Engineer: The target is a LysR-family DNA-binding transcriptional regulator from Clostridium.

Target sequence: MNLNQLKYFSVLAKVQHYTKAANILSISQPSLSNSISSLEEELGTELFEKKGRNIFLTKYGRVFLKYVDSALDTLKLGEKEIYKITGSSKGLVDLAYTNDIDSTFLPNIIEKFYNSSNEKSQISFSFNQEDNLAIIDGLQDGRYDLGLCSHVIKTKDIEFLPIKRQNLSVVVSDLHELSNYESVDLRDISSYAMISFNPNNLIYKSITDMFVEVSTTPNVICEVKDIATLASLVNINYGISIVPETQYLNNFNVKVIPINNPFHERFIYLAFSKEKFQSPMVRLFKNFILEQSKIEFL

Starting binder sequence: MIDFSDEQLKEILEYLRERAEYFLEKYEDEEDFYILLNYLQFLALYGKVPKGYEERMKKLAEKYGIELEELEEVAEEVKEELE

In silico complex, binder last:
């Protein structure tokens, strides 16, 4: 068996159409078919079955695909690591972050990074929104260089450093009676109509945990996916909400009111591998973030 | 905060984890361990601990019988070794 057979198998399994797969691979359909048949003969089983014009993986094909994709991905990551070590990469930094990180945070810190030196403007970034486990996996296997998480997850080979405070606060319309309060106790706001984030946002659990801590159930009247919709509804006094502190709210006629009970502090953590090689560009950006964190915590 | 090379950062972070494990061998909640570790990181890397985090650490210290002065000594050792 050879890498071309495995590559052809992987592509055919995804596309499930011989002619389309052959076109993607820039080979003839007979060459693709012969390569798959040769692989099947070597394994002693069929990896595909035909039902009319369509093809489908057999149960053996599904088993084998898992391992083929893992092997091909591992080789690709090895090549990527070599390119980063040798400096053949064009200054790309692969960032991953969870969906509860303030949307203004990364753009603001990248802008400051670019403004700090002309040389830094040659560094580009990829942006990958992932859940916590996918970030850990990607840091461990080299898909991502740096992660931004809202909490620490125990692993032996990933470091988590707090880099910015981002507390939760109540947000209300300028017209709401709470707008004149210096702080609020979550027990005292449970009767107000509240707009919540959708449960798919990690911030939802953080907010829910705060209410659980004070044995209170909020009066949620609707759920929204994003802060733009949430802020617009609060702006017209449709309800109150709880959000991470963000400059985004400065565009609305709202008041942001600190929560005095339960006690709460929330951090953005920079996550990175202790073991994986970090290119000079990754180290430069990492160190810039740490320098900005020093200023943040003064 | 002291500027340090990537190798110095790696050594500091490993040392802080080892010291956190020394102070807290057993815990029922992994969060307790990471509260301690992050406290050491604030002291050693930033030279300052956020006010709210000090309150969390005080509760943890009472729970496990940890002396805050010993934690401050760990951070001072890191500073002295870098100088």
């Amino acid at each position: 068996m050879n890498l071309n057979q495995l590559k052809y198998f992987s592509v055919l399994a995804k596309v499930q159409h011989y002619t389309k797969a052959a076109n993607i691979l820039s080979i003839s359909q007979p060459s693709l078919s012969n390569s798959i048949s040769s692989l099947e003969e070597e394994l002693g089983t069929e990896l595909f079955e035909k039902k009319g014009r369509n093809i489908f993986l057999t149960k053996y094909g599904r088993v084998f695909l898992k391992y083929v994709d893992s092997a091909l991905d591992t080789l690709k990551l090895g090549e990527k690591e070599i390119y980063k070590i040798t400096g053949s990469s064009k200054g790309l930094v692969d960032l991953a972050y969870t969906n509860d990180i303030d949307s203004t945070f990364l753009p603001n810190i990248i802008e400051k990074f670019y403004n700090s030196s002309n040389e830094k403007s040659q560094i580009s970034f990829s942006f990958n929104q992932e859940d916590n486990l996918a970030i850990i996996d990607g840091l461990q296997d080299g898909r991502y260089d740096l992660g931004l998480c809202s909490h620490v997850i125990k692993t032996k080979d990933i470091e988590f450093l707090p880099i910015k405070r981002q507390n939760l606060s109540v947000v209300v319309s300028d017209l709401h009676e709470l707008s004149n309060y210096e702080s609020v106790d979550l027990r005292d706001i449970s009767s107000y109509a509240m707009i919540s984030f959708n449960p798919n946002n990690l911030i939802y659990k953080s907010i829910t945990d705060m209410f659980v801590e004070v044995s209170t159930t909020p009066n949620v009247i609707c759920e929204v996916k994003d802060i733009a919709t949430l802020a617009s509804l609060v702006n017209i006094n449709y309800g109150i909400s709880i959000v991470p502190e963000t400059q985004y709210l400065n565009n609305f006629n709202v008041k942001v009111i600190p929560i005095n009970n339960p006690f709460h502090e929330r951090f953005i953590y920079l996550a990175f591998s202790k073991e994986k090689f970090q290119s000079p560009m990754v180290r430069l950006f990492k160190n810039f973030i740490l320098e900005q964190s020093k200023i943040e915590f003064l | 905060m002291i500027d340090f090379s990537d190798e110095q950062l790696k050594e500091i972070l490993e040392y802080l984890r080892e010291r956190a494990e020394y102070f807290l061998e057993k815990y029922e909640d992994e969060e307790d361990f990471y509260i301690l570790l992050n406290y050491l990181q604030f002291l050693a890397l930033y030279g300052k601990v956020p006010k709210g985090y000090e309150e969390r650490m005080k509760k943890l210290a009472e729970k496990y019988g940890i002396e805050l002065e010993e934690l401050e000594e760990v951070a001072e050792e890191v500073k002295e070794e870098l100088e």

Analyst: All structures and binding outcomes here are computed, not measured.

Engineer: What happens with L9→I and K48→E in the binder?

Analyst: L9 grazes target K286 and L290, while K48 rests against target L298 and hydrogen-bonds to its backbone. Predicted binding is greatly reduced, with no reliable pose, so the parent sequence stays. Branching near the helix backbone or the reversed charge could be responsible.

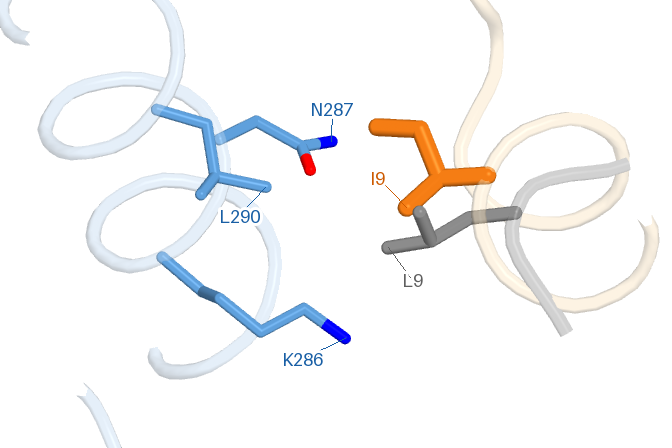
L9→I near target K286, N287 and L290, with the old side chain gray, the new one orange and target residues blue. Throughout, dashed lines are the polar contacts of just the one model drawn; the discussion ignores those that don't recur across predictions.

Engineer: What about Y34→F and Q41→H?

Analyst: Y34 lies against target V152 and K154, and Q41 against target L161. The modelled interface improves, and this variant becomes the parent sequence. F34 adds contacts with target I153 and F160, while H41 keeps L161. Target K154 trades its salt bridge with binder E30 for one with binder E21, and E30 hydrogen-bonds to its backbone. Removing the hydroxyl may suit this largely nonpolar patch, though H41 could also contribute.

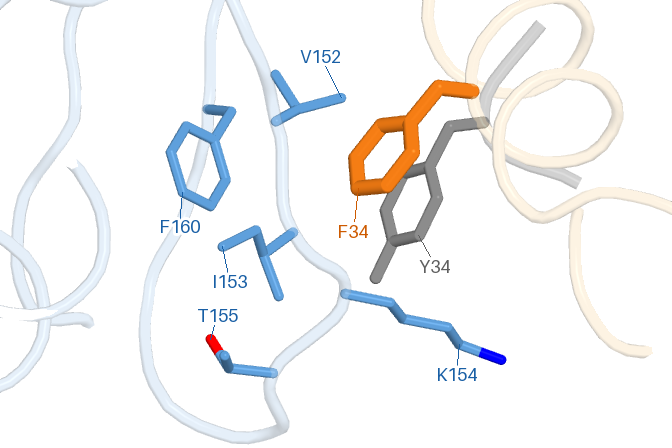
Y34→F beside target V152, I153, K154 and F160.

Engineer: How do E30→R and P50→R fare?

Analyst: E30 holds the backbone of target K154, and P50 sits against target F297. The pair is predicted to be strongly deleterious and is dropped. No dependable complex emerges. Arginine might repel K154, or losing proline might loosen the binder's loop.

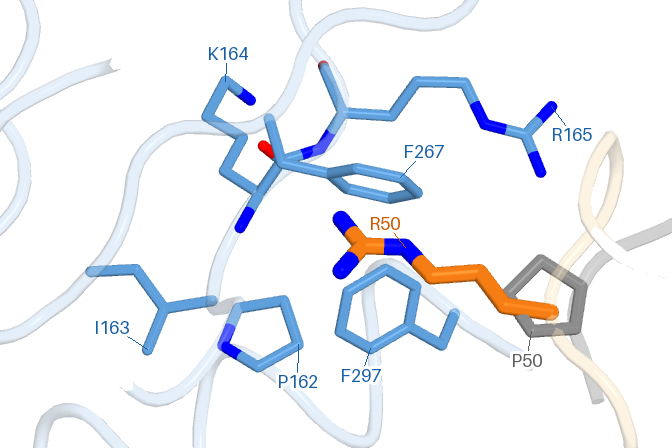
P50→R overlaid on the parent pose, near target R165, F267 and F297.

Engineer: And F33→Y with K48→N?

Analyst: F33 contacts target K154, and K48 contacts target L298. Predicted binding is improved, so both changes carry forward. Y33 stays against K154, N48 hydrogen-bonds to the backbone of target F297, and binder H41 and L45 gain packing against target P162 and L161, respectively. A short, neutral amide may fit this end of the target better, but its effect is not isolated.

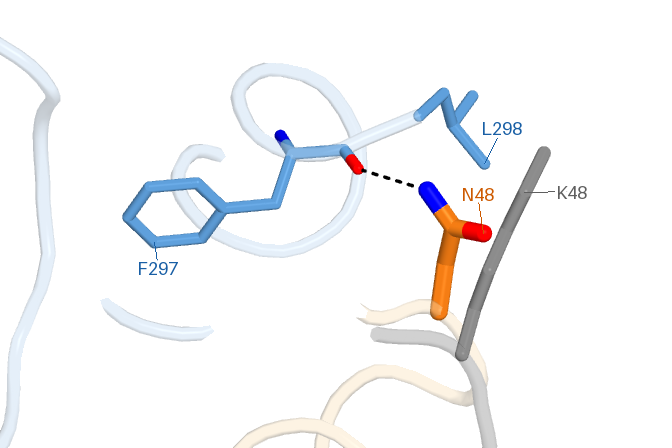
K48→N beside target F297 and L298.

Engineer: What do M1→G and N38→D do?

Analyst: M1 only brushes target K294, while N38 touches target P162 and hydrogen-bonds to target Y269. The variant is predicted to be beneficial and becomes the parent sequence. G1 remains peripheral, whereas D38 keeps both interactions and adds packing against Y269. A carboxylate may accept the tyrosine's hydrogen bond more effectively, although either change could matter.

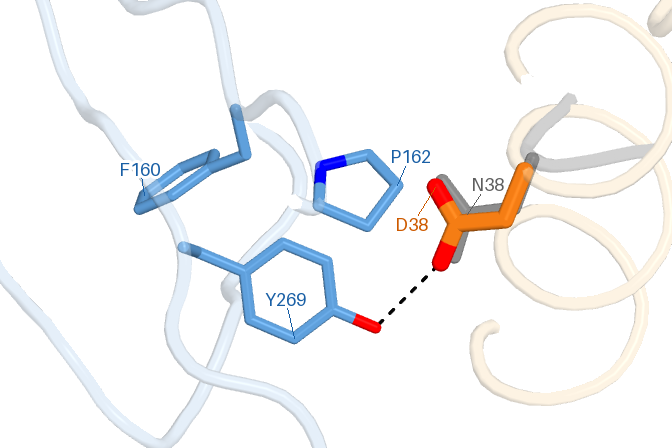
N38→D with target F160, P162 and Y269.

Engineer: How about Y46→L and G52→V?

Analyst: Y46 hydrogen-bonds to the backbone of target P162 and nestles against target S293, K294 and F297. G52 skims target F263 and E265. The modelled interface deteriorates sharply, leaving no credible pose, and neither change is kept. Leucine lacks tyrosine's reach and hydroxyl, a plausible cause, but valine could also crowd its surroundings.

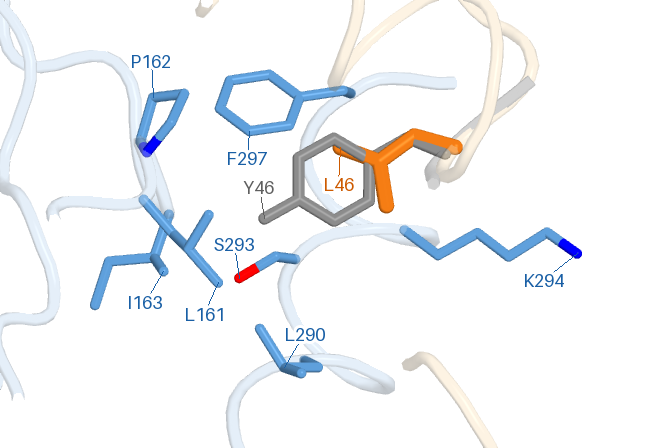
Y46→L overlaid on the parent pose, among target P162, S293, K294 and F297.

Engineer: What follows from E30→Y and D38→S?

Analyst: E30 hydrogen-bonds to the backbone of target K154, and D38 to target Y269. Predicted binding is much reduced, so the parent sequence stands. The binder cannot be placed with confidence. Tyrosine may be too bulky, or serine too short, to preserve those bonds.

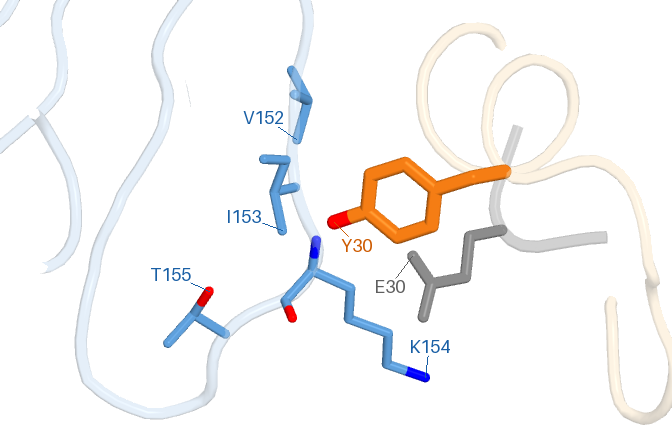
E30→Y near target V152, I153, K154 and T155.

Engineer: And G1→S with I2→N?

Analyst: G1 lightly touches target K294, and I2 leans on target L290. Predicted binding is essentially unchanged, and the parent sequence is retained. Both new residues merely graze K294, suggesting that the lost packing at the binder's tip contributes little here.

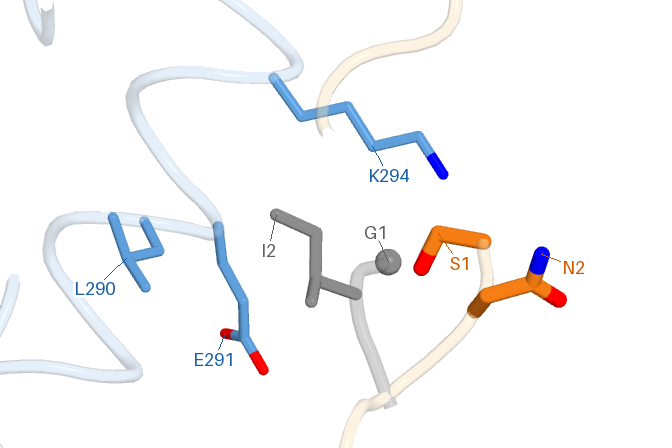
G1→S and I2→N near target L290, E291 and K294.

Engineer: What about D6→E and F42→I?

Analyst: D6 forms a salt bridge with target R283, and F42 fits against target P162, F267 and F297. The modelled interface deteriorates, and the variant is set aside. E6 shifts its bridge to target K286. I42 keeps the same neighbors, but binder L45 loses its packing and N48 its hydrogen bond. Isoleucine may fill this ring-lined patch less well, though the shifted bridge could also be costly.

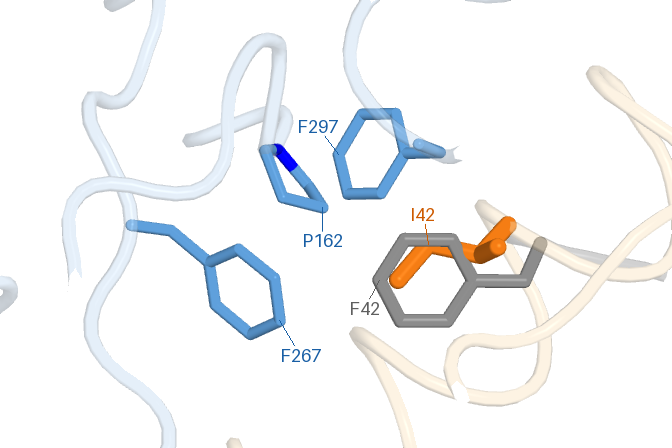
F42→I among target P162, F267 and F297.

Engineer: How do R17→E and D38→Y fare?

Analyst: R17 bridges to target E159 and lies against the like-charged target K274. D38 engages target P162 and Y269. These changes are predicted to be highly deleterious, with no trustworthy pose, and are discarded. Glutamate may repel E159, and tyrosine may overfill the space beside Y269.

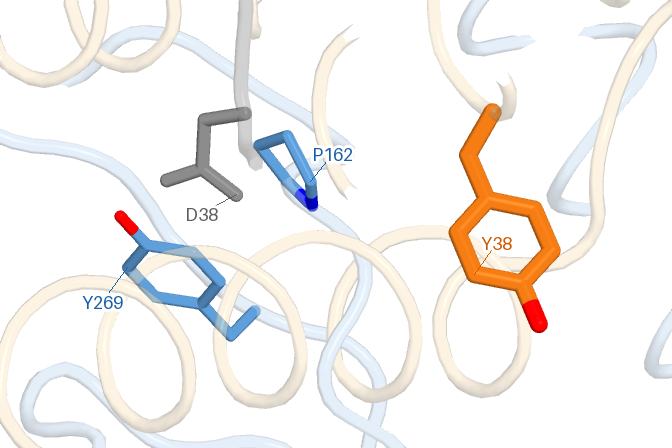
D38→Y overlaid on the parent pose, beside target P162 and Y269.

Engineer: What happens with E14→D and Y53→H?

Analyst: E14 has no persistent target contact, while Y53 rests on target E265 and F267. Predicted binding is improved, giving a new parent sequence. D14 forms a salt bridge with target K274, despite sitting near the acidic target E159. H53 hydrogen-bonds to E265 through both backbone and side chain, and binder D6 adds a bridge to target K286. These polar links probably help, though neither change can take sole credit.

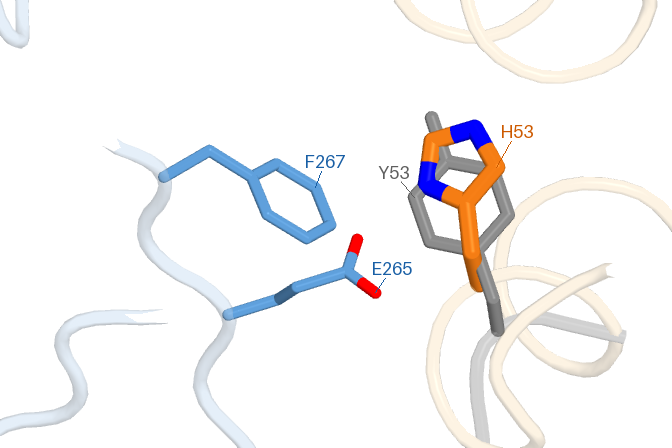
Y53→H beside target E265 and F267.

Engineer: And E30→D with Y33→F?

Analyst: Both old residues contact target K154, and E30 also bonds to its backbone. The modelled interface deteriorates severely, with no convincing placement, so the parent sequence stays. Earlier parents tolerate F33, which points toward E30→D: aspartate keeps the charge but may fall short of that backbone.

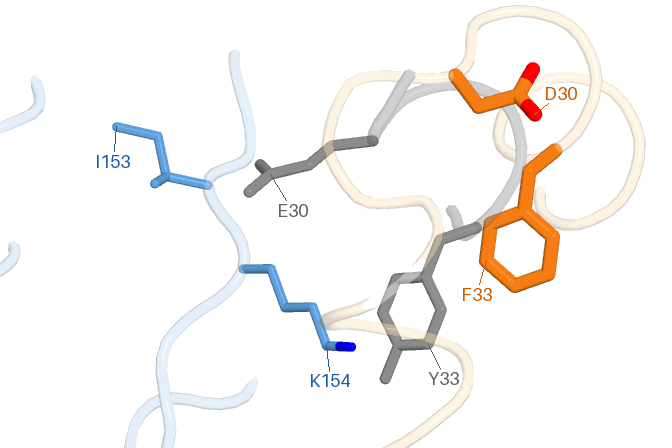
E30→D and Y33→F overlaid on the parent pose, near target I153 and K154.

Engineer: What do I2→M and D6→Y do?

Analyst: I2 touches target L290, E291 and K294, while D6 pairs with target R283 and K286. Predicted binding is greatly reduced, and neither change carries forward. M2 still contacts L290 and E291, adding a backbone hydrogen bond to the latter. Y6 gives up both salt bridges and bonds to the backbone of target K274. Farther away, binder E21 and E30 lose their polar links to target K154. Removing the acid may let the binder shift, though methionine could play a part.

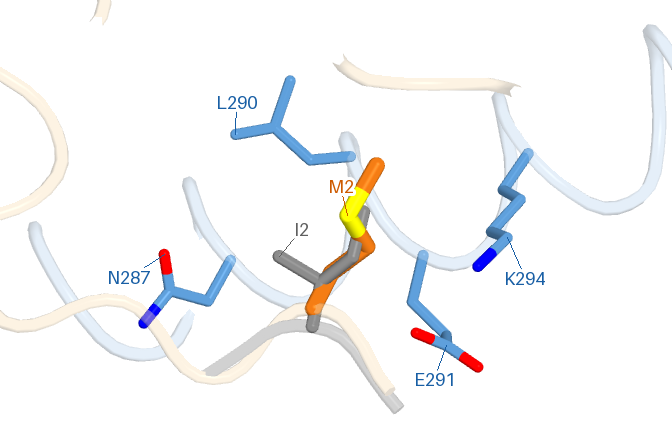
I2→M near target N287, L290, E291 and K294.

Engineer: How about L13→K and H41→E?

Analyst: L13 sits against target E159 and F272, and H41 against target L161. The combination is predicted to be severely deleterious and is not kept. No reliable pose results, perhaps because charged groups must shed water to occupy this partly nonpolar surface.

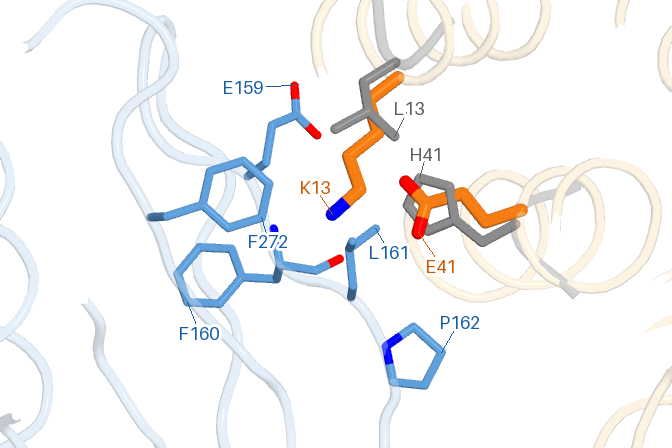
L13→K and H41→E overlaid on the parent pose, near target E159, L161 and F272.

Engineer: Where does that leave the design?

Analyst: The best variant carries M1→G, E14→D, F33→Y, Y34→F, N38→D, Q41→H, K48→N and Y53→H. Its predicted binding is greatly improved over the start, and its interface is modelled with confidence.

Final sequence: GIDFSDEQLKEILDYLRERAEYFLEKYEDEEDYFILLDYLHFLALYGNVPKGHEERMKKLAEKYGIELEELEEVAEEVKEELE

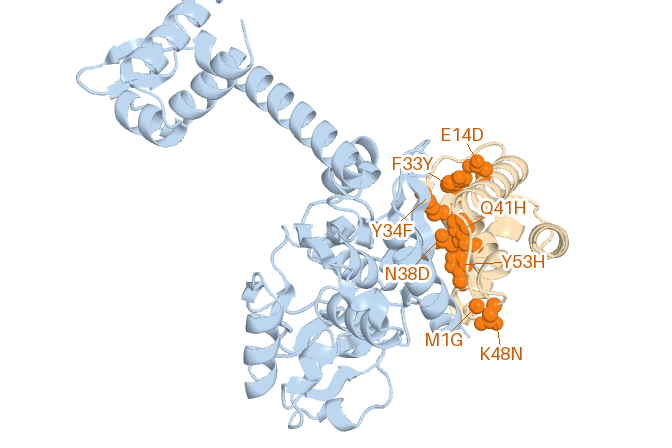
The final complex, with the target pale blue, the binder pale orange and side chains that differ from the start as orange spheres.

Engineer: What does this target want from a binder?

Analyst: The predictions favor a largely nonpolar center: binder L13 against target F272, H41 and L45 against target L161, and aromatic F42 and Y46 against target F297, with Y46 also bonding to the backbone of target P162. Around target K154, they favor rings at binder positions 33 and 34 and glutamate at 30, where every replacement belongs to a far poorer variant.

They also favor matched polar partners: binder D6 for target R283 and K286, D14 for target K274, R17 for target E159, and compact D38 for target Y269. Binder N48 and H53 supply hydrogen bonds to the target's F297 backbone and E265, while position 1 appears tolerant.

Because changes come in pairs, these individual preferences are inferences. Still, the predictions argue against putting charges in the nonpolar center, trading its aromatic rings for aliphatic side chains, removing salt-bridging charges at binder positions 6 and 17, or resizing the side chains at 30 and 38.